The target is a NUDIX hydrolase from Cytophagales, or possibly one domain of it. Enzymes of this family typically cleave nucleoside diphosphate derivatives.

Target sequence: MLKNMEESASKRLYENKVRVRVCGILVENETILLLKHEGIGNHGFIWSPPGGGLEFNEDVPSTLIREFKEETNLDVEIDKFLFVNEYQSKKHHAIELFFRVIRTGGTEELGNDPEVPDEEQILTELKWISFEELKSIPKDNLHNIFHELDHPRMIVESTGFYKFESISKN

The binder is a nanobody, starting from this sequence: EVQLVESGGGLVQPGGSLRLSCAASDYDVSDFDNGWYRQAPGKGREFVAAISESGSTYYADSVKGRFTISRDNSKNTVYLQMNSLRAEDTAVYYCAAIDIGLLRPQYWGQGTQVTVSS

Predicted structure:
């Protein structure tokens, strides 16, 4: 009884943690590389830059390069840090670090290899989306980092700290 | 330990119905986006239906009008009602709890087989 209660309490404490996500902005020929995540958000899917969760035993640059390879089959290098986005809701709290990246090799391919982690298998589309096309995509289907921009190409010139909060959105 | 356990799969004739259940333990289904995905042999996992934290529902075009996702918070369970089943609906069906902050599924069930065969 007591052991199970202690384990349950400890599990809740660990589940209510601030998580770090590392993301890469790859822009080529006035297009940005985005991935479609189906089953997420109030509007069924979200287009978001490639990226993933930072694990305890891996540093930020290595995480970004690995996640990019796993999700897109591209080899990249980090060009520079851009900005931070904070996502906060009742049960989820993430700090997202955004870097500009440059392709160093590979040909893009949506990660659907059987050996790719299960969580990445919900990615349904990989697309180079032009900045003009981005304007026509509903904001509710885009990562919030695009919501406040006067023009989508400004994403590679963004700096600072941004926050998205979904608490009390009835 | 967080667990998602699917049930309700089985063999059914074309045009038949099944109700899948996804029972959650050690987390509240209302605190996540919840989804159903399916995987046929030799293919990638495919989105089927989702219900958001706010209760909004969304469906893949291939199932719209035939499938209904719902959530019963008092039973901590997500359901998928499948009507007018077709051969192409044959797959292992997985439920998932989605961590919106990381844009990733955080928890997956082990899957339940649905087979639509005459």
């Amino acid at each position: 009884m007591l052991k199970n209660m202690e384990e349950s309490a400890s599990k809740r404490l660990y589940e209510n943690k601030v998580r770090v996500r590392v993301c890469g902005i790859l822009v080529e020929n006035e297009t940005i590389l985005l991935l479609k995540h189906e089953g997420i958000g109030n509007h069924g899917f979200i287009w978001s830059p490639p990226g993933g969760g930072l694990e305890f035993n891996e540093d930020v640059p290595s995480t970004l390069i690995r996640e990019f390879k796993e999700e897109t089959n591209l080899d990249v290098e980090i060009d520079k840090f851009l900005f931070v986005n904070e996502y906060q809701s009742k049960k989820h709290h993430a700090i997202e670090l955004f870097f500009r990246v440059i392709r160093t090799g590979g040909t893009e391919e949506l990660g659907n290899d059987p050996e790719v982690p299960d969580e990445e298998q919900i990615l349904t589309e990989l697309k180079w989306i032009s900045f003009e096309e981005l304007k026509s995509i509903p904001k509710d289907n885009l990562h919030n980092i695009f919501h406040e921009l006067d023009h989508p190409r400004m994403i590679v010139e963004s700096t600072g700290f941004y926050k998205f909060e979904s608490i009390s959105k009835n | 330990e967080v667990q998602l356990v699917e049930s309700g799969g089985g063999l059914v004739q074309p045009g038949g119905s099944l109700r899948l259940s996804c029972a959650a333990s050690d987390y509240d289904v209302s605190d996540f986006d919840n989804g159903w995905y399916r995987q046929a042999p030799g293919k990638g996992r495919e989105f089927v239906a989702a219900i958001s934290e706010s209760g909004s529902t969304y469906y893949a075009d291939s199932v719209k009008g035939r499938f209904t996702i719902s959530r019963d918070n008092s039973k901590n369970t997500v359901y998928l009602q499948m009507n007018s089943l077709r051969a192409e609906d044959t797959a292992v069906y997985y439920c998932a709890a989605i961590d919106i902050g990381l844009l990733r599924p955080q928890y997956w069930g082990q899957g339940t087989q649905v087979t639509v065969s005459s």

The site on the target includes strand residues Arg19, Arg21 and Tyr87, helical residues Glu67 and Glu71, and loops bearing Gly39 to Gly44, His92, Glu120 and Ile122. The nanobody meets it with its three variable loops (CDR1 to CDR3) and part of its framework. Numbering is sequential along each chain and follows no antibody scheme.

All structures here are computed, and the binding outcomes are predictions drawn from them, not measurements. Each round modifies the parent, meaning the best design so far.

## Round 1: Asp28

With leucine in place of Asp28 in CDR1, the binder's predicted affinity stays about where it was. The aspartate only grazes the target's Arg12, and the leucine finds no steady partner. Hydrogen bonds and a salt bridge shift elsewhere with little net effect, so this position seems peripheral. The parent is kept.

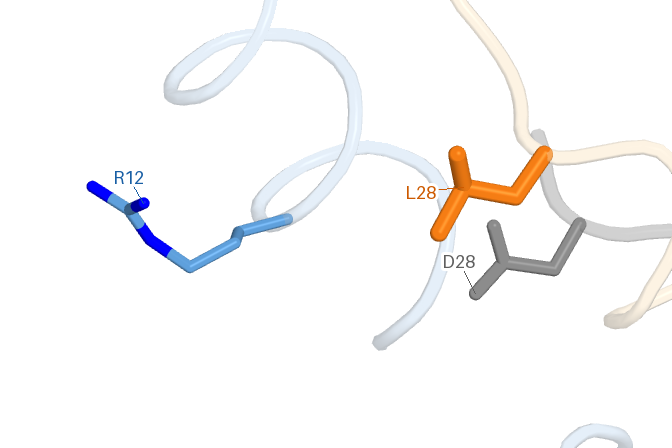
Leucine in place of Asp28 near Arg12, with the old side chain gray, the new one orange and the target's residues blue. In every panel, a dashed line is a polar contact in that particular model; only those that persist from model to model count as bonds in the text.

## Round 2: Asp99

The sequence with glutamine in place of Asp99 in CDR3 is predicted to bind more loosely. The aspartate forms a salt bridge with the target's Arg19, whereas the variant cannot be placed reliably on the target. Glutamine is polar but neutral, which suggests that the charge matters. Asp99 stays.

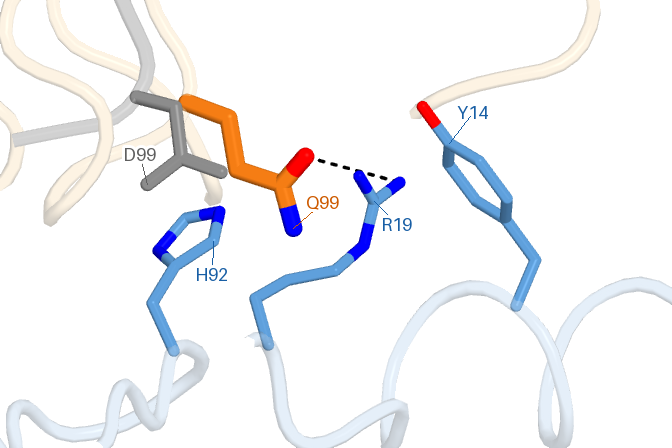
Glutamine in place of Asp99, with the target's Tyr14, Arg19 and His92.

## Round 3: Tyr58, Gln106 and Tyr107

This variant has serine in place of Tyr58, alanine in place of Gln106 and arginine in place of Tyr107; predicted affinity increases over the parent. Tyr58, in CDR2, lies against the target's Asn42, His43 and Gly44 and hydrogen-bonds to that loop's backbone, while serine merely brushes it. The two CDR3 positions have no steady contact before or after. The contacts do not explain the gain, and no single substitution can be credited. All three are carried forward.

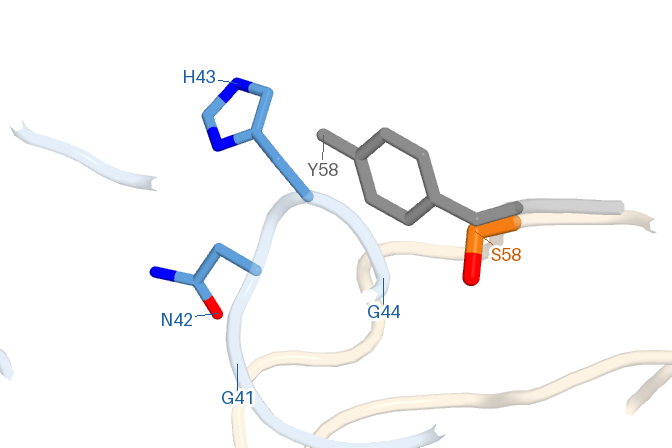
Serine in place of Tyr58, beside the target's Gly41 to Gly44.

## Round 4: Pro105

With alanine in place of Pro105 in CDR3, predicted affinity rises. Proline rests on the target's Val116 and Ile122, and alanine makes only glancing contact with Glu119 and Ile122. Next door, however, the binder's Arg104 gains a salt bridge with Glu120, and Ile100 replaces Leu103 against the target's Ile40. Removing the proline ring may let the loop settle more favorably. This becomes the parent.

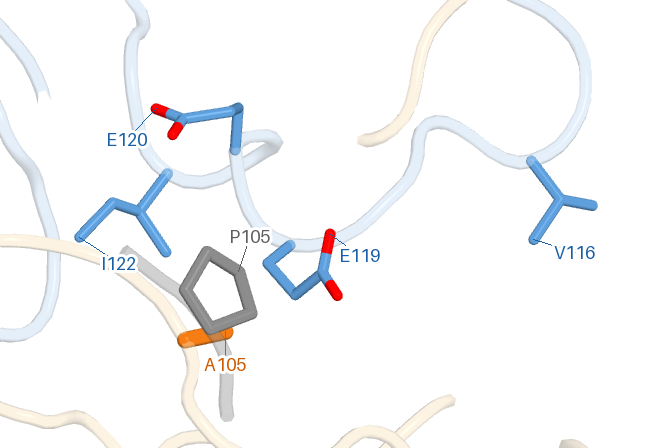
Alanine in place of Pro105, with the target's Val116, Glu119, Glu120 and Ile122.

## Round 5: Asp26, Gly101 and Arg104

The sequence with glutamine in place of Asp26, alanine in place of Gly101 and lysine in place of Arg104 is predicted to bind more tightly. Position 26 goes from faint contact to nothing steady. Ala101 adds a methyl group against the target's Tyr87 and His92, a surface that glycine hardly reaches. Lys104 still leans on Glu120 but trades arginine's salt bridge there for pairing with Glu67 and Glu71, an acidic patch well suited to its positive charge. Either CDR3 change could account for the gain, and all three substitutions pass to the new parent.

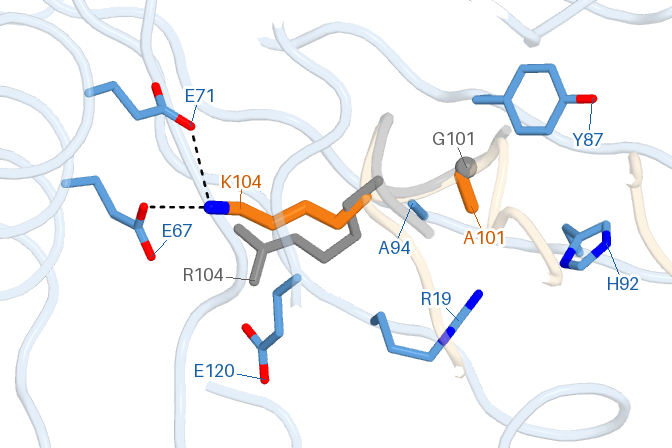
Lysine in place of Arg104 and alanine in place of Gly101, with target residues including Glu67, Glu71, Tyr87, His92 and Glu120.

## Round 6: Ser52, Glu53 and Asp99

Here the binder has asparagine in place of Ser52, tyrosine in place of Glu53 and alanine in place of Asp99; predicted affinity drops far below the parent's. In the parent, Ser52 hydrogen-bonds to the target's Asn42, Glu53 skims Lys91 and His92, and Asp99 pairs with Arg19. The variant yields no dependable pose. Losing that salt bridge is a plausible cause, given round 2, but the CDR2 changes may contribute. None is kept.

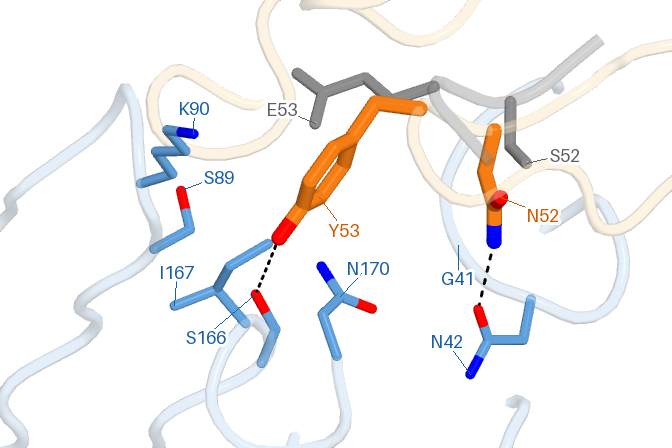
Tyrosine in place of Glu53 and asparagine in place of Ser52, with target residues including Gly41, Asn42, Ser89 and Lys90.

## Round 7: Ile100

With phenylalanine in place of Ile100 in CDR3, predicted affinity is essentially unchanged. Isoleucine sits against the target's Ile40, Tyr87 and His92. The aromatic ring keeps Ile40 and Tyr87, gives up His92 and reaches Gly41 and Ile46. There appears to be room for a larger nonpolar group, but no reward for it. The parent stands.

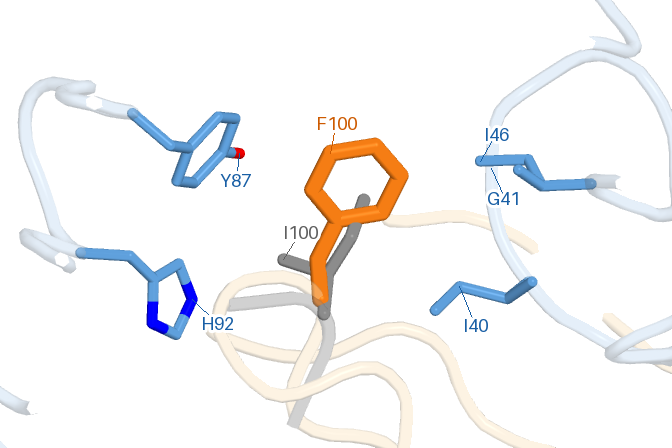
Phenylalanine in place of Ile100, among the target's Ile40, Gly41, Ile46, Tyr87 and His92.

## Round 8: Gln26, Ser52 and Lys104

The sequence with asparagine in place of Gln26, tyrosine in place of Ser52 and asparagine in place of Lys104 is predicted to bind more loosely. Asn26 scarcely meets the target. Tyr52 hydrogen-bonds to the backbone of the target's Gly41 and Gly44 but lacks serine's bond to Asn42. The short, neutral Asn104 loses the pairing with Glu67 and Glu71, and neighboring Ala105 loses a backbone hydrogen bond that the parent makes to Glu120. Changes at both 52 and 104 may be costly, and the set is dropped.

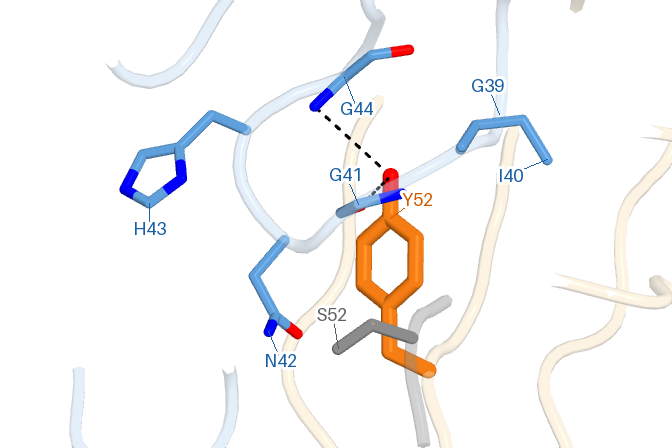
Tyrosine in place of Ser52, along the target's Gly39 to Gly44.

## Round 9: Asp33, Ile98 and Ile100

This variant has valine in place of Asp33, leucine in place of Ile98 and methionine in place of Ile100; predicted affinity decreases sharply. Valine's side chain cannot reproduce the hydrogen bond from Asp33 to the backbone of the target's Gly41. Leu98 contacts Gly39 instead of Ile40 and Ile122, while Met100 keeps isoleucine's partners. The binder's Ser52 and Ser54 also let go of Asn42. The hold on this target loop seems to unravel, though no one substitution can be blamed. The parent is retained.

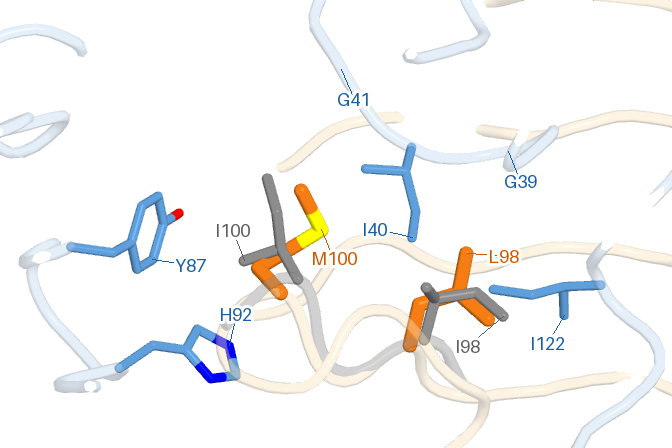
Methionine in place of Ile100 and leucine in place of Ile98, with the target's Gly39 to Gly41, Tyr87, His92 and Ile122.

## Round 10: Ser52

With arginine in place of Ser52 in CDR2, predicted affinity falls. Arginine hydrogen-bonds to the backbone of the target's Gly41, but serine's bond to Asn42 disappears. So do the bonds from the binder's Asp33 to Gly41 and Ser54 to Asn42, along with Ser56's packing. The long side chain probably disturbs a network that a small hydroxyl fits. Ser52 stays.

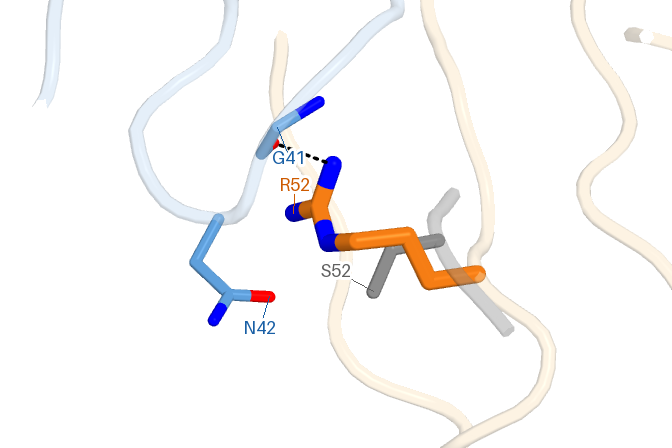
Arginine in place of Ser52, beside the target's Gly41 and Asn42.

## Round 11: Asp99

The sequence with leucine in place of Asp99 is predicted to bind far more loosely. Leucine cannot form the salt bridge to the target's Arg19, and no trustworthy pose emerges. Together with the glutamine result, this points to a need for negative charge here. The substitution is discarded.

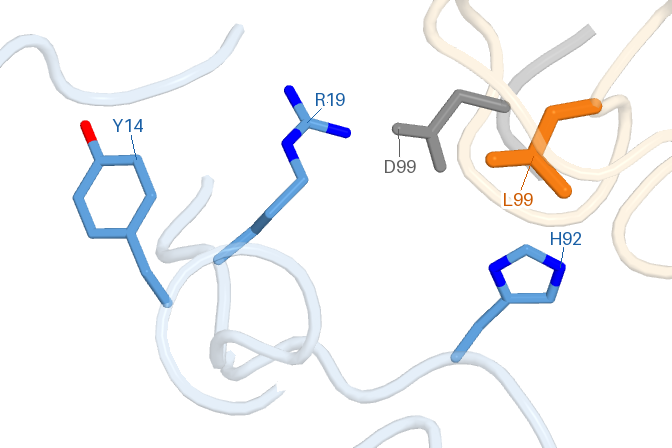
Leucine in place of Asp99, with the target's Tyr14, Arg19 and His92.

## Round 12: Ile100

This variant has proline in place of Ile100; predicted affinity increases over the parent. Proline keeps the target's Tyr87 and His92 but leaves Ile40. The binder's Ala101 loses His92, while its framework Tyr37 regains Ile122. These contacts offer no clear explanation, but proline restricts the backbone and may hold CDR3 in a suitable shape. Pro100 is carried forward.

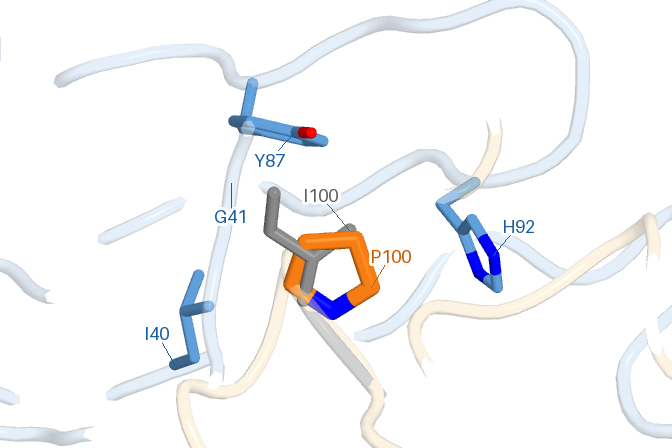
Proline in place of Ile100, with the target's Ile40, Gly41, Tyr87 and His92.

## Round 13: Asp28, Lys104 and Ala105

With glutamate in place of Asp28, aspartate in place of Lys104 and leucine in place of Ala105, predicted affinity falls steeply. Glu28 only grazes the target's Arg12. Asp104 loses the pairing with Glu67 and Glu71, which would be expected to repel it, and Leu105 lacks alanine's backbone hydrogen bond to Glu120. The binder's Pro100 and Trp108 also come away from Tyr87 and Ile122, respectively. Charge reversal is a likely culprit, although it is not tested alone. The parent is unchanged.

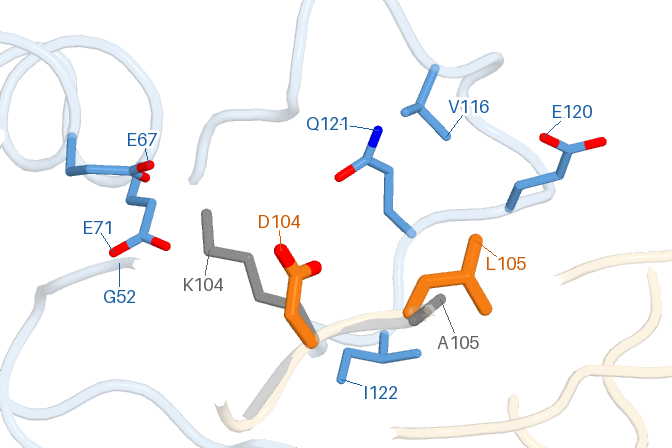
Aspartate in place of Lys104 and leucine in place of Ala105, with target residues including Glu67, Glu71, Glu120 and Ile122.

## Round 14: Ser56

The sequence with isoleucine in place of Ser56 in CDR2 is predicted to bind about as tightly as the parent. Both residues lie against the target's Asn42, and the added nonpolar bulk finds no new partner. The position appears tolerant, and serine remains.

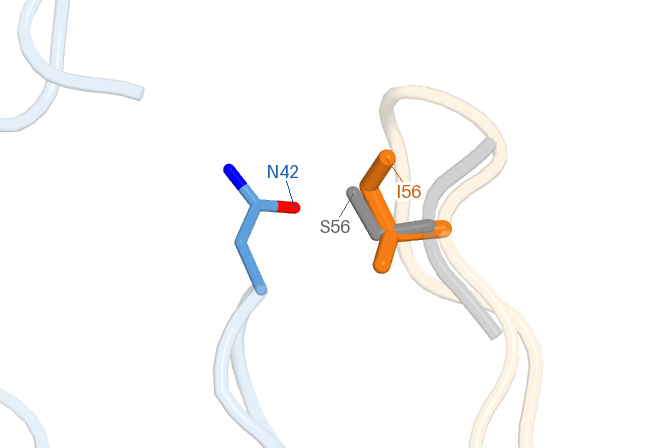
Isoleucine in place of Ser56, next to the target's Asn42.

## Round 15: Pro100

Here the binder has leucine in place of Pro100; predicted affinity decreases relative to the parent. Leucine keeps the target's Tyr87 and His92 and adds Ile40. Meanwhile the binder's Asp31 and Glu53 lose hydrogen bonds to His92, and Ala101 leaves Tyr87. As with phenylalanine, extra bulk does not help, which fits the idea that loop shape matters more here. Pro100 stays.

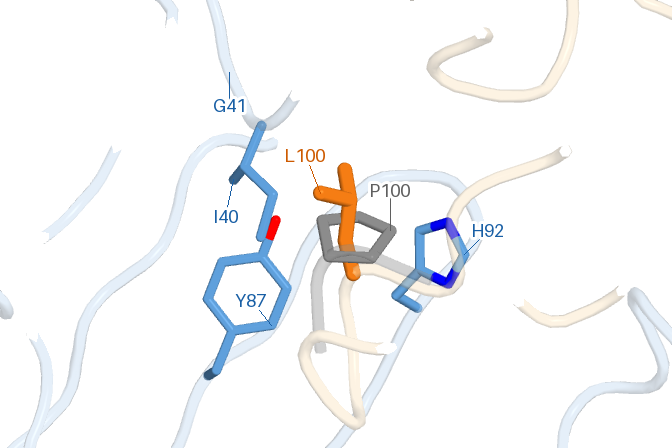
Leucine in place of Pro100, with the target's Ile40, Gly41, Tyr87 and His92.

## What the target wants

The best design comes from round 12 and carries Gln26, Ser58, Pro100, Ala101, Lys104, Ala105, Ala106 and Arg107. It is predicted to bind far better than the starting nanobody, with a confidently modeled interface.

Final sequence: EVQLVESGGGLVQPGGSLRLSCAASQYDVSDFDNGWYRQAPGKGREFVAAISESGSTSYADSVKGRFTISRDNSKNTVYLQMNSLRAEDTAVYYCAAIDPALLKAARWGQGTQVTVSS

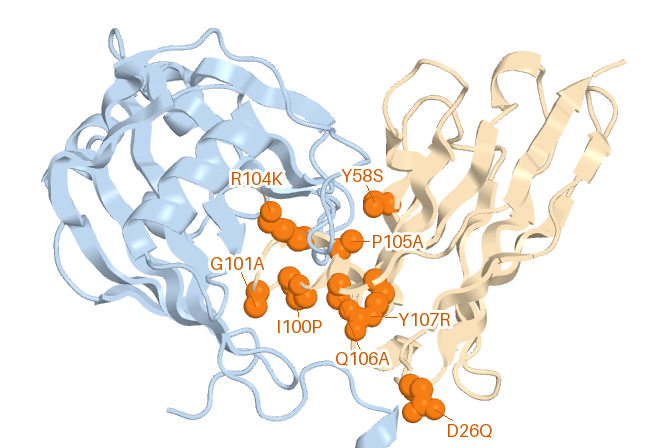
The final complex, with the target pale blue, the binder pale orange and side chains that differ from the start as orange spheres.

The predictions favor a CDR3 that complements the target's charges: aspartate at 99 for Arg19 and, on evidence from combined substitutions, lysine at 104 for Glu67 and Glu71. They favor compact residues nearby, with Pro100 and Ala101 against Tyr87, and Ala105 where the backbone meets Glu120. The binder's Leu102 and Leu103, never varied, cover the target's Arg21, while Ile98, Tyr37 and Trp108 supply nonpolar surface for Ile122.

Against the target's Gly41 and Asn42, the models favor the short polar side chains of Asp33, Ser52 and Ser54, though only position 52 is tested alone. Binder positions 28 and 56 appear to have some freedom. The changes to avoid, by these predictions, are removing the charge at 99, placing a bulky residue at 52, replacing Pro100 with a larger side chain and, probably, making 104 neutral or acidic.